# Side-chain swaps in an antibody against a deaminase domain

The starting design is an antibody Fv that sits across helices and loops of a CMP/dCMP-type deaminase domain-containing protein.

Target: MNDQGKQFLKLAIEQAKKSVEQGGFPAGAVIVKDGKIVSKAVSIGFIHNDPSGHAETAAIREACKSLKTVNLEDAVMYESIECCVMCFSVAYWAGVSKIVYACKKTPEMVAKHYYEGTTNNLTLNNENNRQIELVFASEFEQESLKVIQDWESQGGFNKK

Starting design: VH: EVQLVQSGAEVKKPGSSVKVSCKASGGSFSGTIINWVRQAPGQGLEWMGGIIPEYGSANYAQKFQGRVTITADESTSTAYMELSSLRSEDTAVYFCARLEFKDGKIKDIWGQGTMVTVSS VL: QSVLTQPPSASGTPGLRVTISCSGSSSNIGVYDVNWYQHLPGTAPKLLIHSNNKRPSGVPDRFSGSKSGTSASLAISGLQSEDEADYYCAAYDSILDETVFGGGTKLTVL

Predicted complex (target, then binder):
């Protein structure tokens, strides 16, 4: 991953921090096309009473609105935490070419109900008729996990 | 409080299999992981694998991949670890441990251990 | 050849402080929380420290944990004879997709 890609992934992690500051789940996403940021998003579902309002889906929705298209071909999505099935599928339908993520889905996260279940995105991707390039940026894992850990220390879903 | 009770000690021949049970005395499987950890004589603790019982999803240490099967039966609140193609090196005390994640806290409860002896 | 490296033994004097180290890598301790377990022979292991430095209910405050970079440390202050036990660090490893334990440290109280 080049220096520009590293900066975009750091911005996704900063969106995750912003999400926590607003009382949301620690997830952030950035959509990049032609080397330019098209959208950034935090988790917004709790604000809008929208169960689909994950950071990734919100970012894709905003990118499509901004570019006046449903097709984000050649776009790269940078995300602070690995997609759930919903957000991966939204990226598929939007034509996203590549997803770069800072933090893997772990058994602990599944047990904590941060994900809908145990589906592996590599398996899901291989079953689709078009594959999205999936890149785990392990050098950013500590930074992204710290956002989640800080949110958990403040009570996580039970914060108030 | 939740307790974990494991099946009794077993003596096995090389090449056979053992299946150890771990019964929980209540509690939901929601928000839990059941880990299996063994200790051979004179050795340290070794993680073998774990299961997310709510989903039936198990993962295994690479060392045991292909020889170990971990399952859970929610209706009986029981987890199982089966180890096949036993060798003398598999002589150990086998523990199950239940991790519960709730309200930012971790509860950790271990079974009493099951001695498995592999000898001719 | 544990993924997490601990000294095989440690000793301490009653009333004083002892520390037990645990060395890992950027794929485990450098990223994931460290747990510490106490194992008294003939019993089940017991969680002493979770999330690097947090004590479960019932664990005396003389037990403390810390983490720096890819290393973790368990400290026991006011050492007591009942603290004589084996101590293990553990963490998730993202490359192996496994929980890994240290080799254990046998603590003797002299």
């Amino acid at each position: 991953m080049n220096d520009q890609g590293k900066q975009f992934l750091k911005l996704a992690i900063e969106q995750a921090k912003k999400s926590v500051e607003q009382g949301g789940f620690p997830a952030g996403a950035v959509i990049v096309k032609d080397g330019k940021i098209v959208s950034k998003a935090v988790s917004i579902g709790f604000i809008h009473n929208d169960p689909s309002g994950h950071a990734e889906t919100a970012a894709i929705r905003e990118a499509c609105k901004s570019l006046k298209t449903v097709n984000l071909e050649d776009a790269v999505m940078y995300e602070s935490i690995e997609c759930c099935v919903m957000c991966f599928s939204v990226a598929y339908w939007a034509g996203v070419s590549k997803i770069v993520y800072a933090c893997k889905k772990t058994p602990e996260m599944v047990a904590k109900h941060y994900y809908e279940g145990t589906t592996n995105n590599l398996t899901l991707n291989n079953e689709n008729n078009r594959q999205i390039e999936l890149v785990f940026a392990s050098e950013f894992e500590q930074e992204s996990l710290k956002v989640i850990q800080d949110w958990e220390s403040q009570g996580g879903f039970n914060k108030k | 409080e939740v307790q974990l009770v494991q099946s009794g000690a077993e003596v096995k021949k090389p090449g056979s299999s053992v299946k150890v049970s771990c019964k929980a005395s209540g509690g939901s499987f929601s928000g839990t992981i059941i880990n299996w950890v063994r200790q051979a004589p004179g050795q340290g603790l070794e993680w073998m694998g774990g299961i997310i019982p709510e989903y039936g999803s198990a993962n295994y240490a690479q060392k045991f991949q292909g020889r170990v099967t971990i399952t859970a039966d929610e209706s009986t609140s029981t987890a199982y670890m089966e180890l096949s193609s036993l060798r003398s090196e598999d002589t150990a005390v086998y523990f199950c441990a239940r991790l519960e994640f709730k309200d930012g806290k971790i509860k950790d409860i271990w079974g009493q251990g099951t001695m498995v002896t592999v000898s001719s | 050849q544990s993924v997490l490296t601990q000294p095989p033994s440690a000793s301490g004097t009653p009333g004083l402080r002892v520390t037990i180290s645990c060395s890992g890598s950027s794929s485990n301790i450098g990223v994931y929380d460290v747990n510490w377990y106490q194992h008294l022979p003939g019993t089940a292991p017991k969680l002493l420290i979770h999330s690097n430095n947090k004590r479960p209910s019932g664990v005396p405050d003389r037990f403390s944990g810390s983490k720096s970079g890819t290393s973790a440390s368990l400290a026991i202050s006011g050492l007591q004879s009942e603290d004589e036990a084996d101590y293990y660090c553990a963490a998730y490893d993202s490359i192996l997709d496994e929980t890994v334990f240290g080799g254990g440290t046998k603590l003797t109280v002299l």

Antibody residues are marked HC (heavy chain) or LC (light chain) and numbered sequentially along each chain; unmarked residues are the target's. The HC loops cover the helix around Pro107 and Ala111 and reach His113 and Thr118, while the LC loops meet Lys104, Thr106 and the helix bearing Glu141. Nothing here is measured: the structures are predictions, and every effect on binding is a computed judgment of the modelled interface.

## Design 1

Asparagine goes in place of HC Phe101, which lies against Glu108, Ala111 and Lys112, and histidine in place of LC Val31, which rests on Glu141 and Gln142. Predicted binding is much weaker, and no reliable pose emerges. Both swaps make a nonpolar contact polar, so either could be responsible.

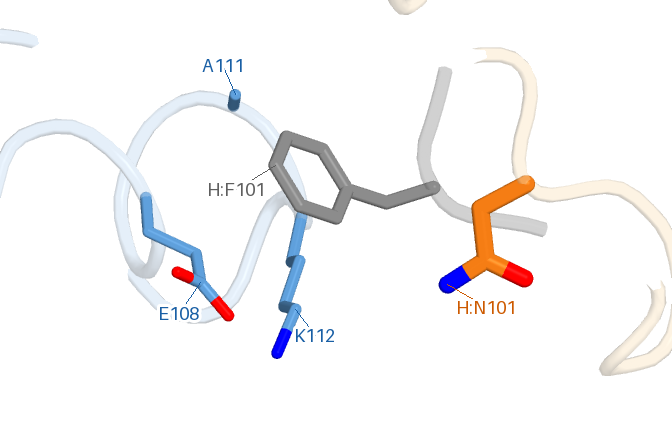
Asparagine in place of HC Phe101, overlaid on the earlier pose near Glu108, Ala111 and Lys112, with old side chains gray, new ones orange and target residues blue. Here and below, any dashes link polar atoms that lie close in one sampled model; the text goes by what most predictions agree on, which may be fewer bonds.

## Design 2

The only swap is alanine in place of LC Asp97, the CDR-L3 salt-bridge partner of Lys104. This is predicted to be strongly deleterious. The antibody no longer settles convincingly on the target, suggesting that the charge pair anchors it.

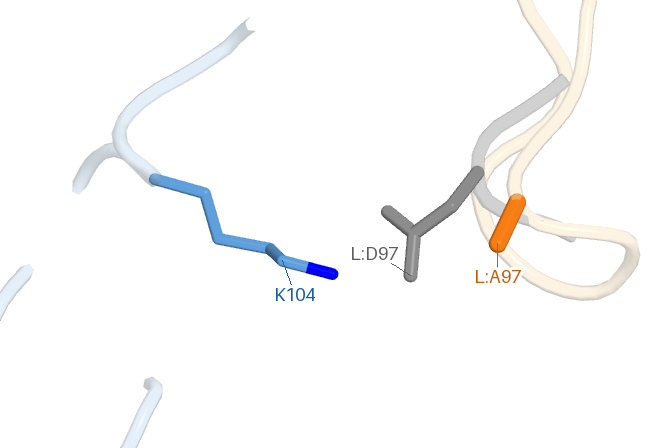
Alanine in place of LC Asp97, overlaid on the earlier pose beside Lys104.

## Design 3

Here valine is in place of HC Thr32, which grazes Ala111, and glutamate in place of HC Ser57, which sits against Thr118. The pair is expected to help, and this becomes the working design. Both new residues keep their predecessors' contacts, which leaves the gain unexplained and the credit undivided.

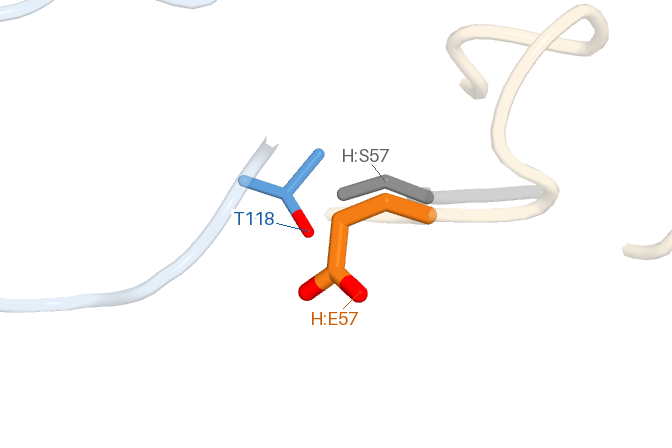
Glutamate in place of HC Ser57, with Thr118.

## Design 4

This design has asparagine in place of LC Asp33, which hydrogen-bonds to Gln149, and tyrosine in place of LC Ser94, which bonds to Glu141 and, through its backbone, Lys104. Predicted affinity is lower. LC Asn33 keeps its bond, but LC Tyr94 trades both of serine's for contacts with Phe136 and Ser138, and LC Gly30 and LC Val31 lose Gln142. The ring may be too bulky here.

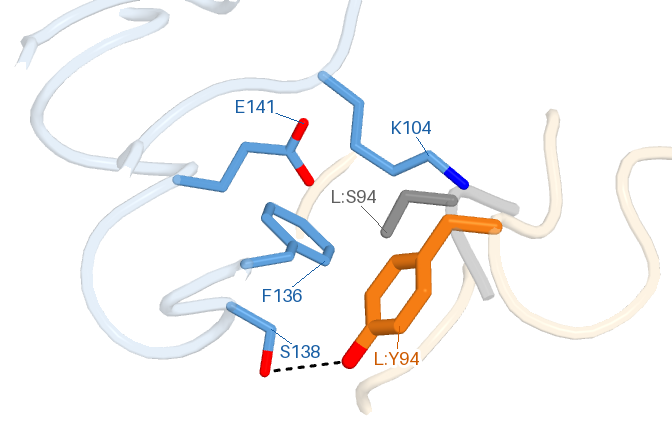
Tyrosine in place of LC Ser94, with Lys104, Phe136, Ser138 and Glu141.

## Design 5

CDR-H2 takes leucine in place of HC Ile52, which nestles against Pro107, Val110 and Ala111, and tyrosine in place of HC Glu57, next to Thr118. The modelled interaction gets far weaker, with no dependable pose. Leucine's different branching might spoil a close fit, though the tyrosine could equally be at fault.

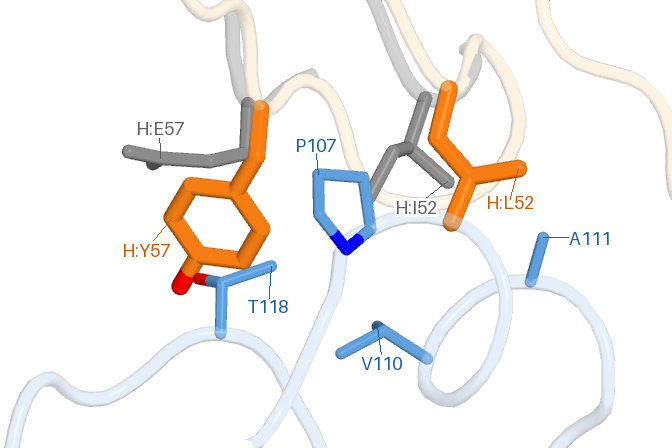
Leucine in place of HC Ile52 and tyrosine in place of HC Glu57, overlaid on the earlier pose near Pro107, Val110, Ala111 and Thr118.

## Design 6

Proline goes in place of HC Asp103, a CDR-H3 residue hydrogen-bonded to Asn158. The swap is predicted to be beneficial and joins the working design. Proline only brushes Asn158, so that bond looks dispensable. Stiffening the loop or removing a charge may be what helps.

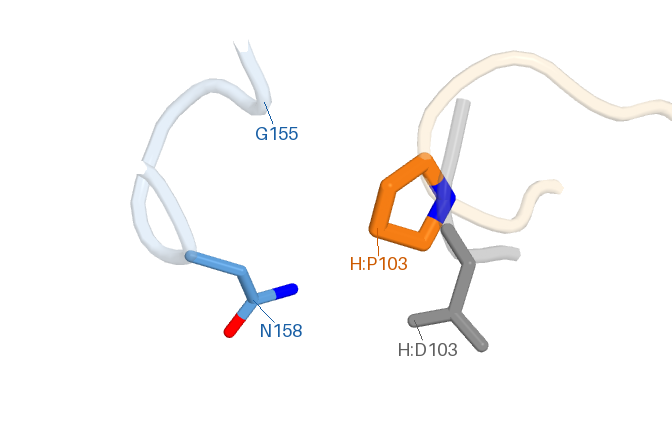
Proline in place of HC Asp103, with Gly155 and Asn158.

## Design 7

The swaps are aspartate in place of HC Asn59 and histidine in place of HC Pro103, which lightly touch Pro107 and Asn158 respectively. Together they are expected to hurt badly. Those light contacts persist, yet LC Gly30 and LC Val31 lose Gln142, and LC Tyr92 loses Thr106. The antibody may have shifted, through either swap.

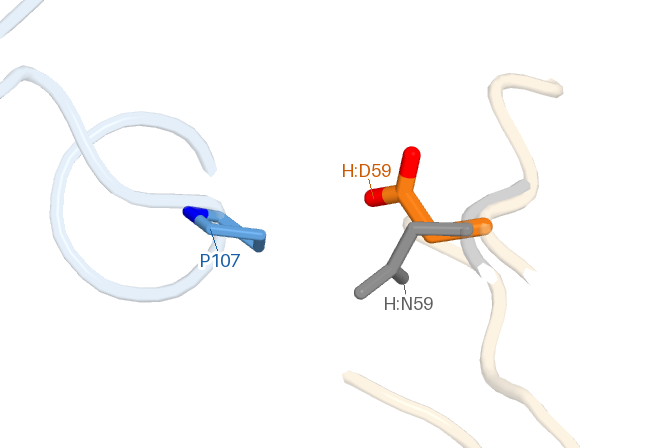
Aspartate in place of HC Asn59, with Pro107.

## Design 8

In CDR-H1, proline goes in place of HC Gly31, whose backbone hydrogen-bonds to that of Ala111. The effect is predicted to be neutral, and glycine stays. Proline skims Ala111 and Lys112 without making the bond, which apparently contributes little.

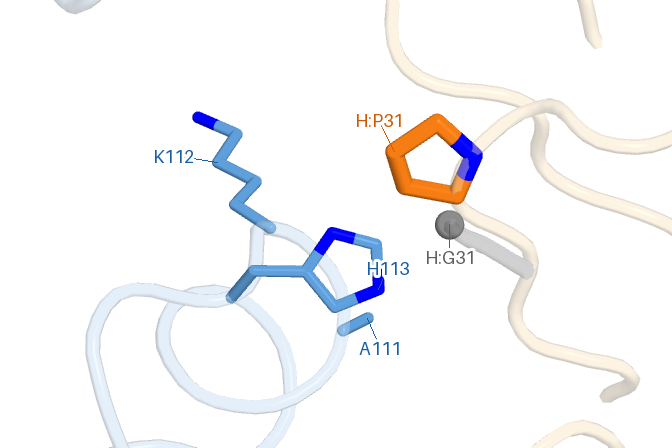
Proline in place of HC Gly31, with Ala111, Lys112 and His113.

## Design 9

Leucine goes in place of HC Gly56, which has no lasting target contact, and asparagine in place of LC Ser94, the partner of Lys104 and Glu141. Predicted binding is stronger, and both swaps enter the working design. LC Asn94 preserves both hydrogen bonds and also reaches Phe136, a plausible source of the gain. HC Leu56 stays clear of the target but could influence its loop's shape.

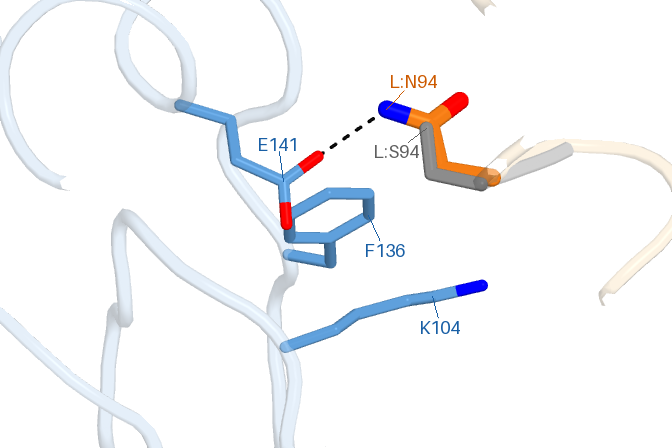
Asparagine in place of LC Ser94, with Lys104, Phe136 and Glu141.

## Design 10

This one puts leucine in place of HC Val32, at the edge of Ala111, and threonine in place of HC Pro103, at the edge of Asn158. Predicted affinity is much lower. Leucine still grazes Ala111, threonine finds no steady partner, and a hydrogen bond from HC Ser30 to His113 disappears. A disturbed CDR-H1 or a looser CDR-H3 could account for it.

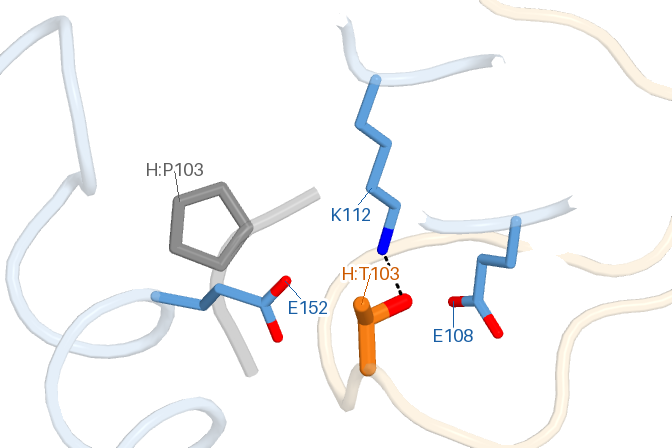
Threonine in place of HC Pro103, with the old binder overlaid on the new pose near Glu108, Lys112 and Glu152.

## Design 11

Threonine returns in place of HC Val32, beside Ala111, with glutamate in place of LC Asp97, opposite Lys104. The modelled interaction gets weaker, although both the faint Ala111 contact and the salt bridge survive. The longer acid may fit less well, or the valine may be missed.

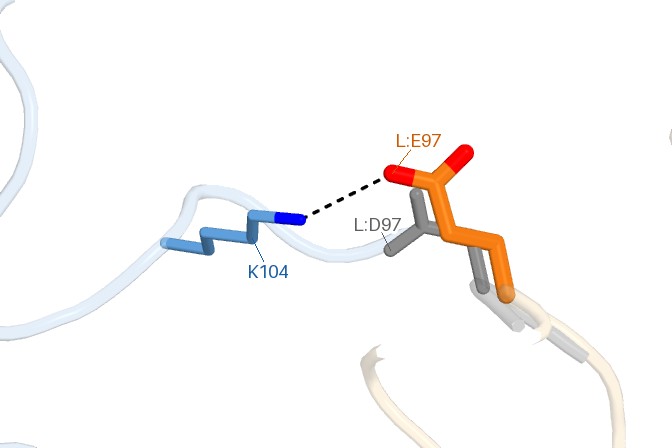
Glutamate in place of LC Asp97, with Lys104.

## Design 12

Isoleucine goes in place of HC Gly31, now just brushing Ala111 and His113, and tyrosine in place of HC Ile52, on Pro107, Val110 and Ala111. The combination is predicted to be severely deleterious and yields no trustworthy pose. Both swaps add bulk near Ala111, so crowding is plausible.

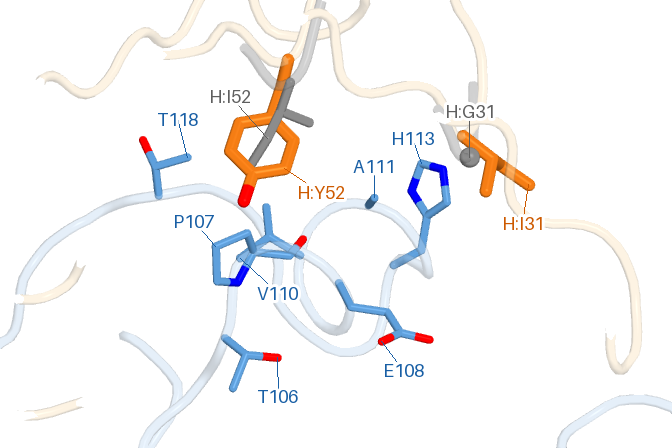
Tyrosine in place of HC Ile52 and isoleucine in place of HC Gly31, with target residues including Pro107, Val110, Ala111 and His113.

## Design 13

Here asparagine is in place of HC Ser30, which hydrogen-bonds to His113, and proline in place of HC Glu57, which leans on Thr118. Predicted binding is far weaker. Asparagine leaves His113 and proline hardly reaches Thr118. HC Tyr55 picks up His113 and Glu116, but LC Val31 loses Gln142 and LC Asp33 loses Gln149, suggesting a shift across the interface.

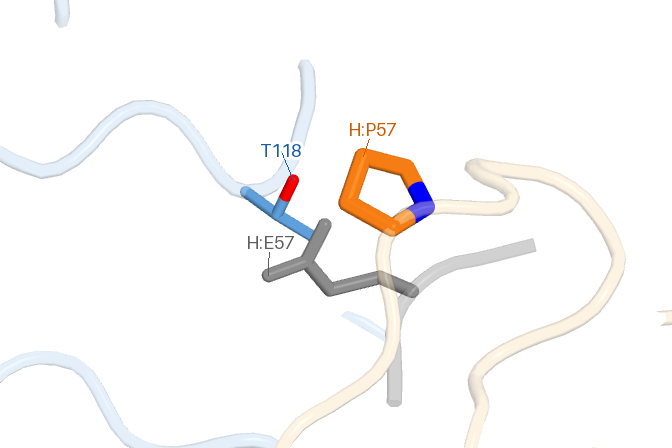
Proline in place of HC Glu57, with Thr118.

## Design 14

The swaps are threonine in place of HC Glu54, which both presses against and hydrogen-bonds to His113, and histidine in place of HC Pro103, near Asn158. They are expected to hurt considerably. Threonine, probably too short, loses His113, and LC Val31 slips off Gln142. The histidine bonds to Asn158, evidently without compensating.

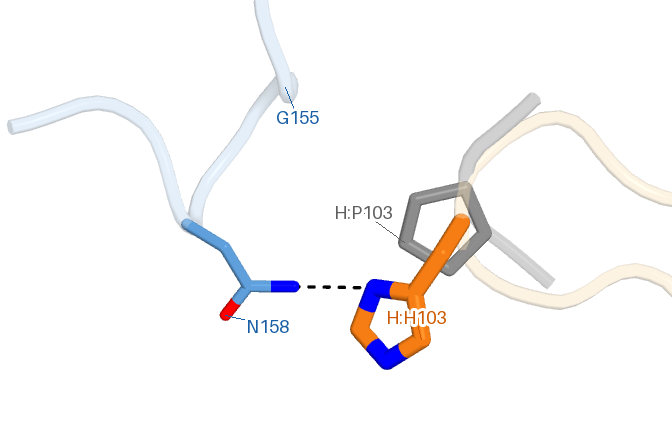
Histidine in place of HC Pro103, with Gly155 and Asn158.

## Design 15

Tyrosine goes in place of LC Asp97, the acid paired with Lys104. Predicted affinity is sharply lower. The ring only skims Lys104 and Asn120. HC Glu57 gains a hydrogen bond to Thr118, but HC Tyr55 loses that residue, and LC Gly30 and LC Val31 lose Gln142. As with alanine, the missing negative charge is the likely cause.

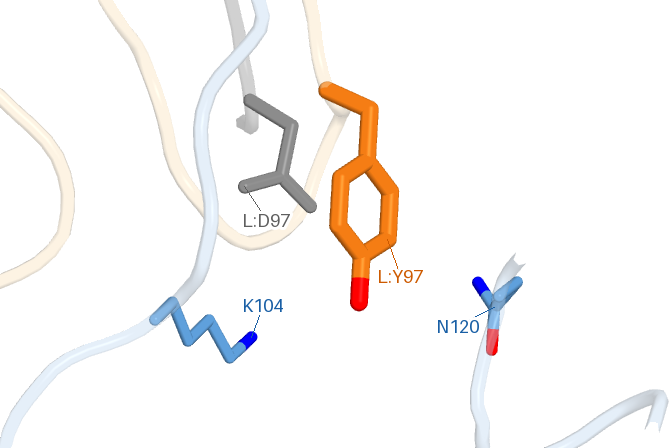
Tyrosine in place of LC Asp97, with Lys104 and Asn120.

## Design 16

The single swap is aspartate in place of LC Asn94, which contacts Lys104, Phe136 and Glu141. It is predicted to be deleterious. Aspartate keeps the Lys104 backbone bond and the Phe136 contact, but sets a negative charge beside Glu141. With shape nearly unchanged, the likely cause is a hydrogen bond turning into repulsion.

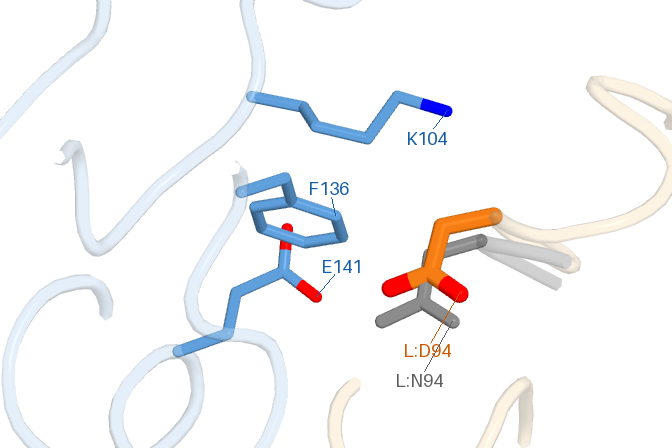
Aspartate in place of LC Asn94, with Lys104, Phe136 and Glu141.

## Design 17

Leucine goes in place of HC Ile52, against Pro107, Val110 and Ala111, and glutamine in place of HC Glu54, bonded to His113. The modelled interaction gets much weaker, leaving no credible pose. Leucine at this position has now accompanied two such losses, which casts suspicion on it without clearing the glutamine.

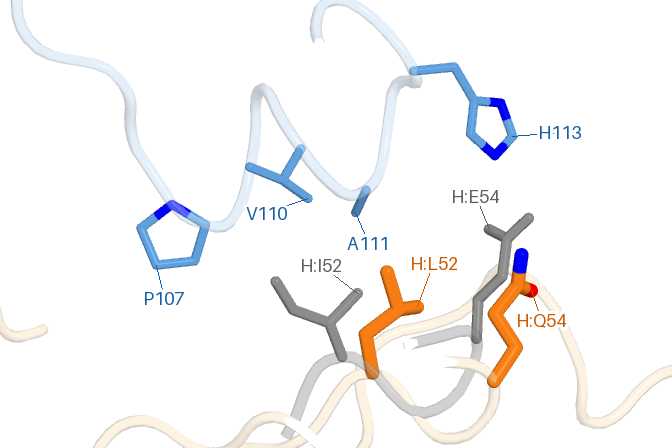
Leucine in place of HC Ile52 and glutamine in place of HC Glu54, overlaid on the earlier pose near Pro107, Val110, Ala111 and His113.

## What this target wants

The best overall is design 9, carrying HC Val32, HC Leu56, HC Glu57, HC Pro103 and LC Asn94. Its interface is modelled with confidence, and its predicted binding is far stronger than the starting design's.

Final design: VH: EVQLVQSGAEVKKPGSSVKVSCKASGGSFSGVIINWVRQAPGQGLEWMGGIIPEYLEANYAQKFQGRVTITADESTSTAYMELSSLRSEDTAVYFCARLEFKPGKIKDIWGQGTMVTVSS VL: QSVLTQPPSASGTPGLRVTISCSGSSSNIGVYDVNWYQHLPGTAPKLLIHSNNKRPSGVPDRFSGSKSGTSASLAISGLQSEDEADYYCAAYDNILDETVFGGGTKLTVL

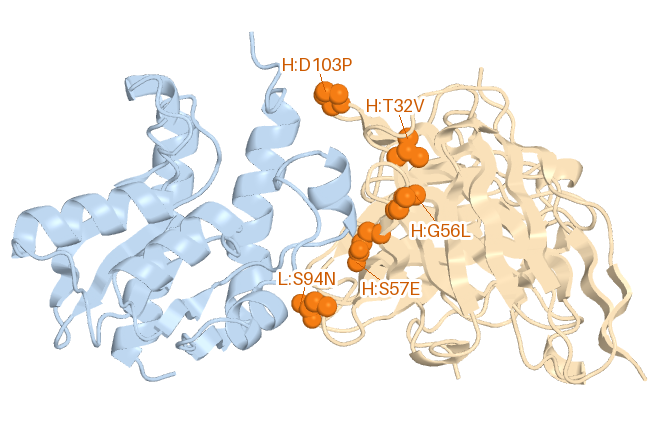
The final complex, with the target pale blue, the antibody pale orange and side chains that differ from the start as orange spheres.

The clearest preferences come from single swaps. The predictions favor an acid at LC position 97 to meet Lys104, with aspartate the best-supported choice. At LC position 94 they favor a compact, neutral hydrogen-bond donor toward Glu141, and at HC position 103, proline over aspartate.

They also appear to favor nonpolar packing on the Pro107 to Lys112 helix from HC Ile52 and HC Phe101, hydrogen bonds to His113 from HC Ser30 and HC Glu54, and LC Val31 against Gln142, though these positions change only in paired swaps. HC Ile33, HC Tyr55, LC Tyr32 and LC Tyr92 add packing but go untested.

The predictions argue against leaving Lys104 unpaired, placing an acid beside Glu141 and, less certainly, reshaping HC Ile52 or adding bulk at LC position 94.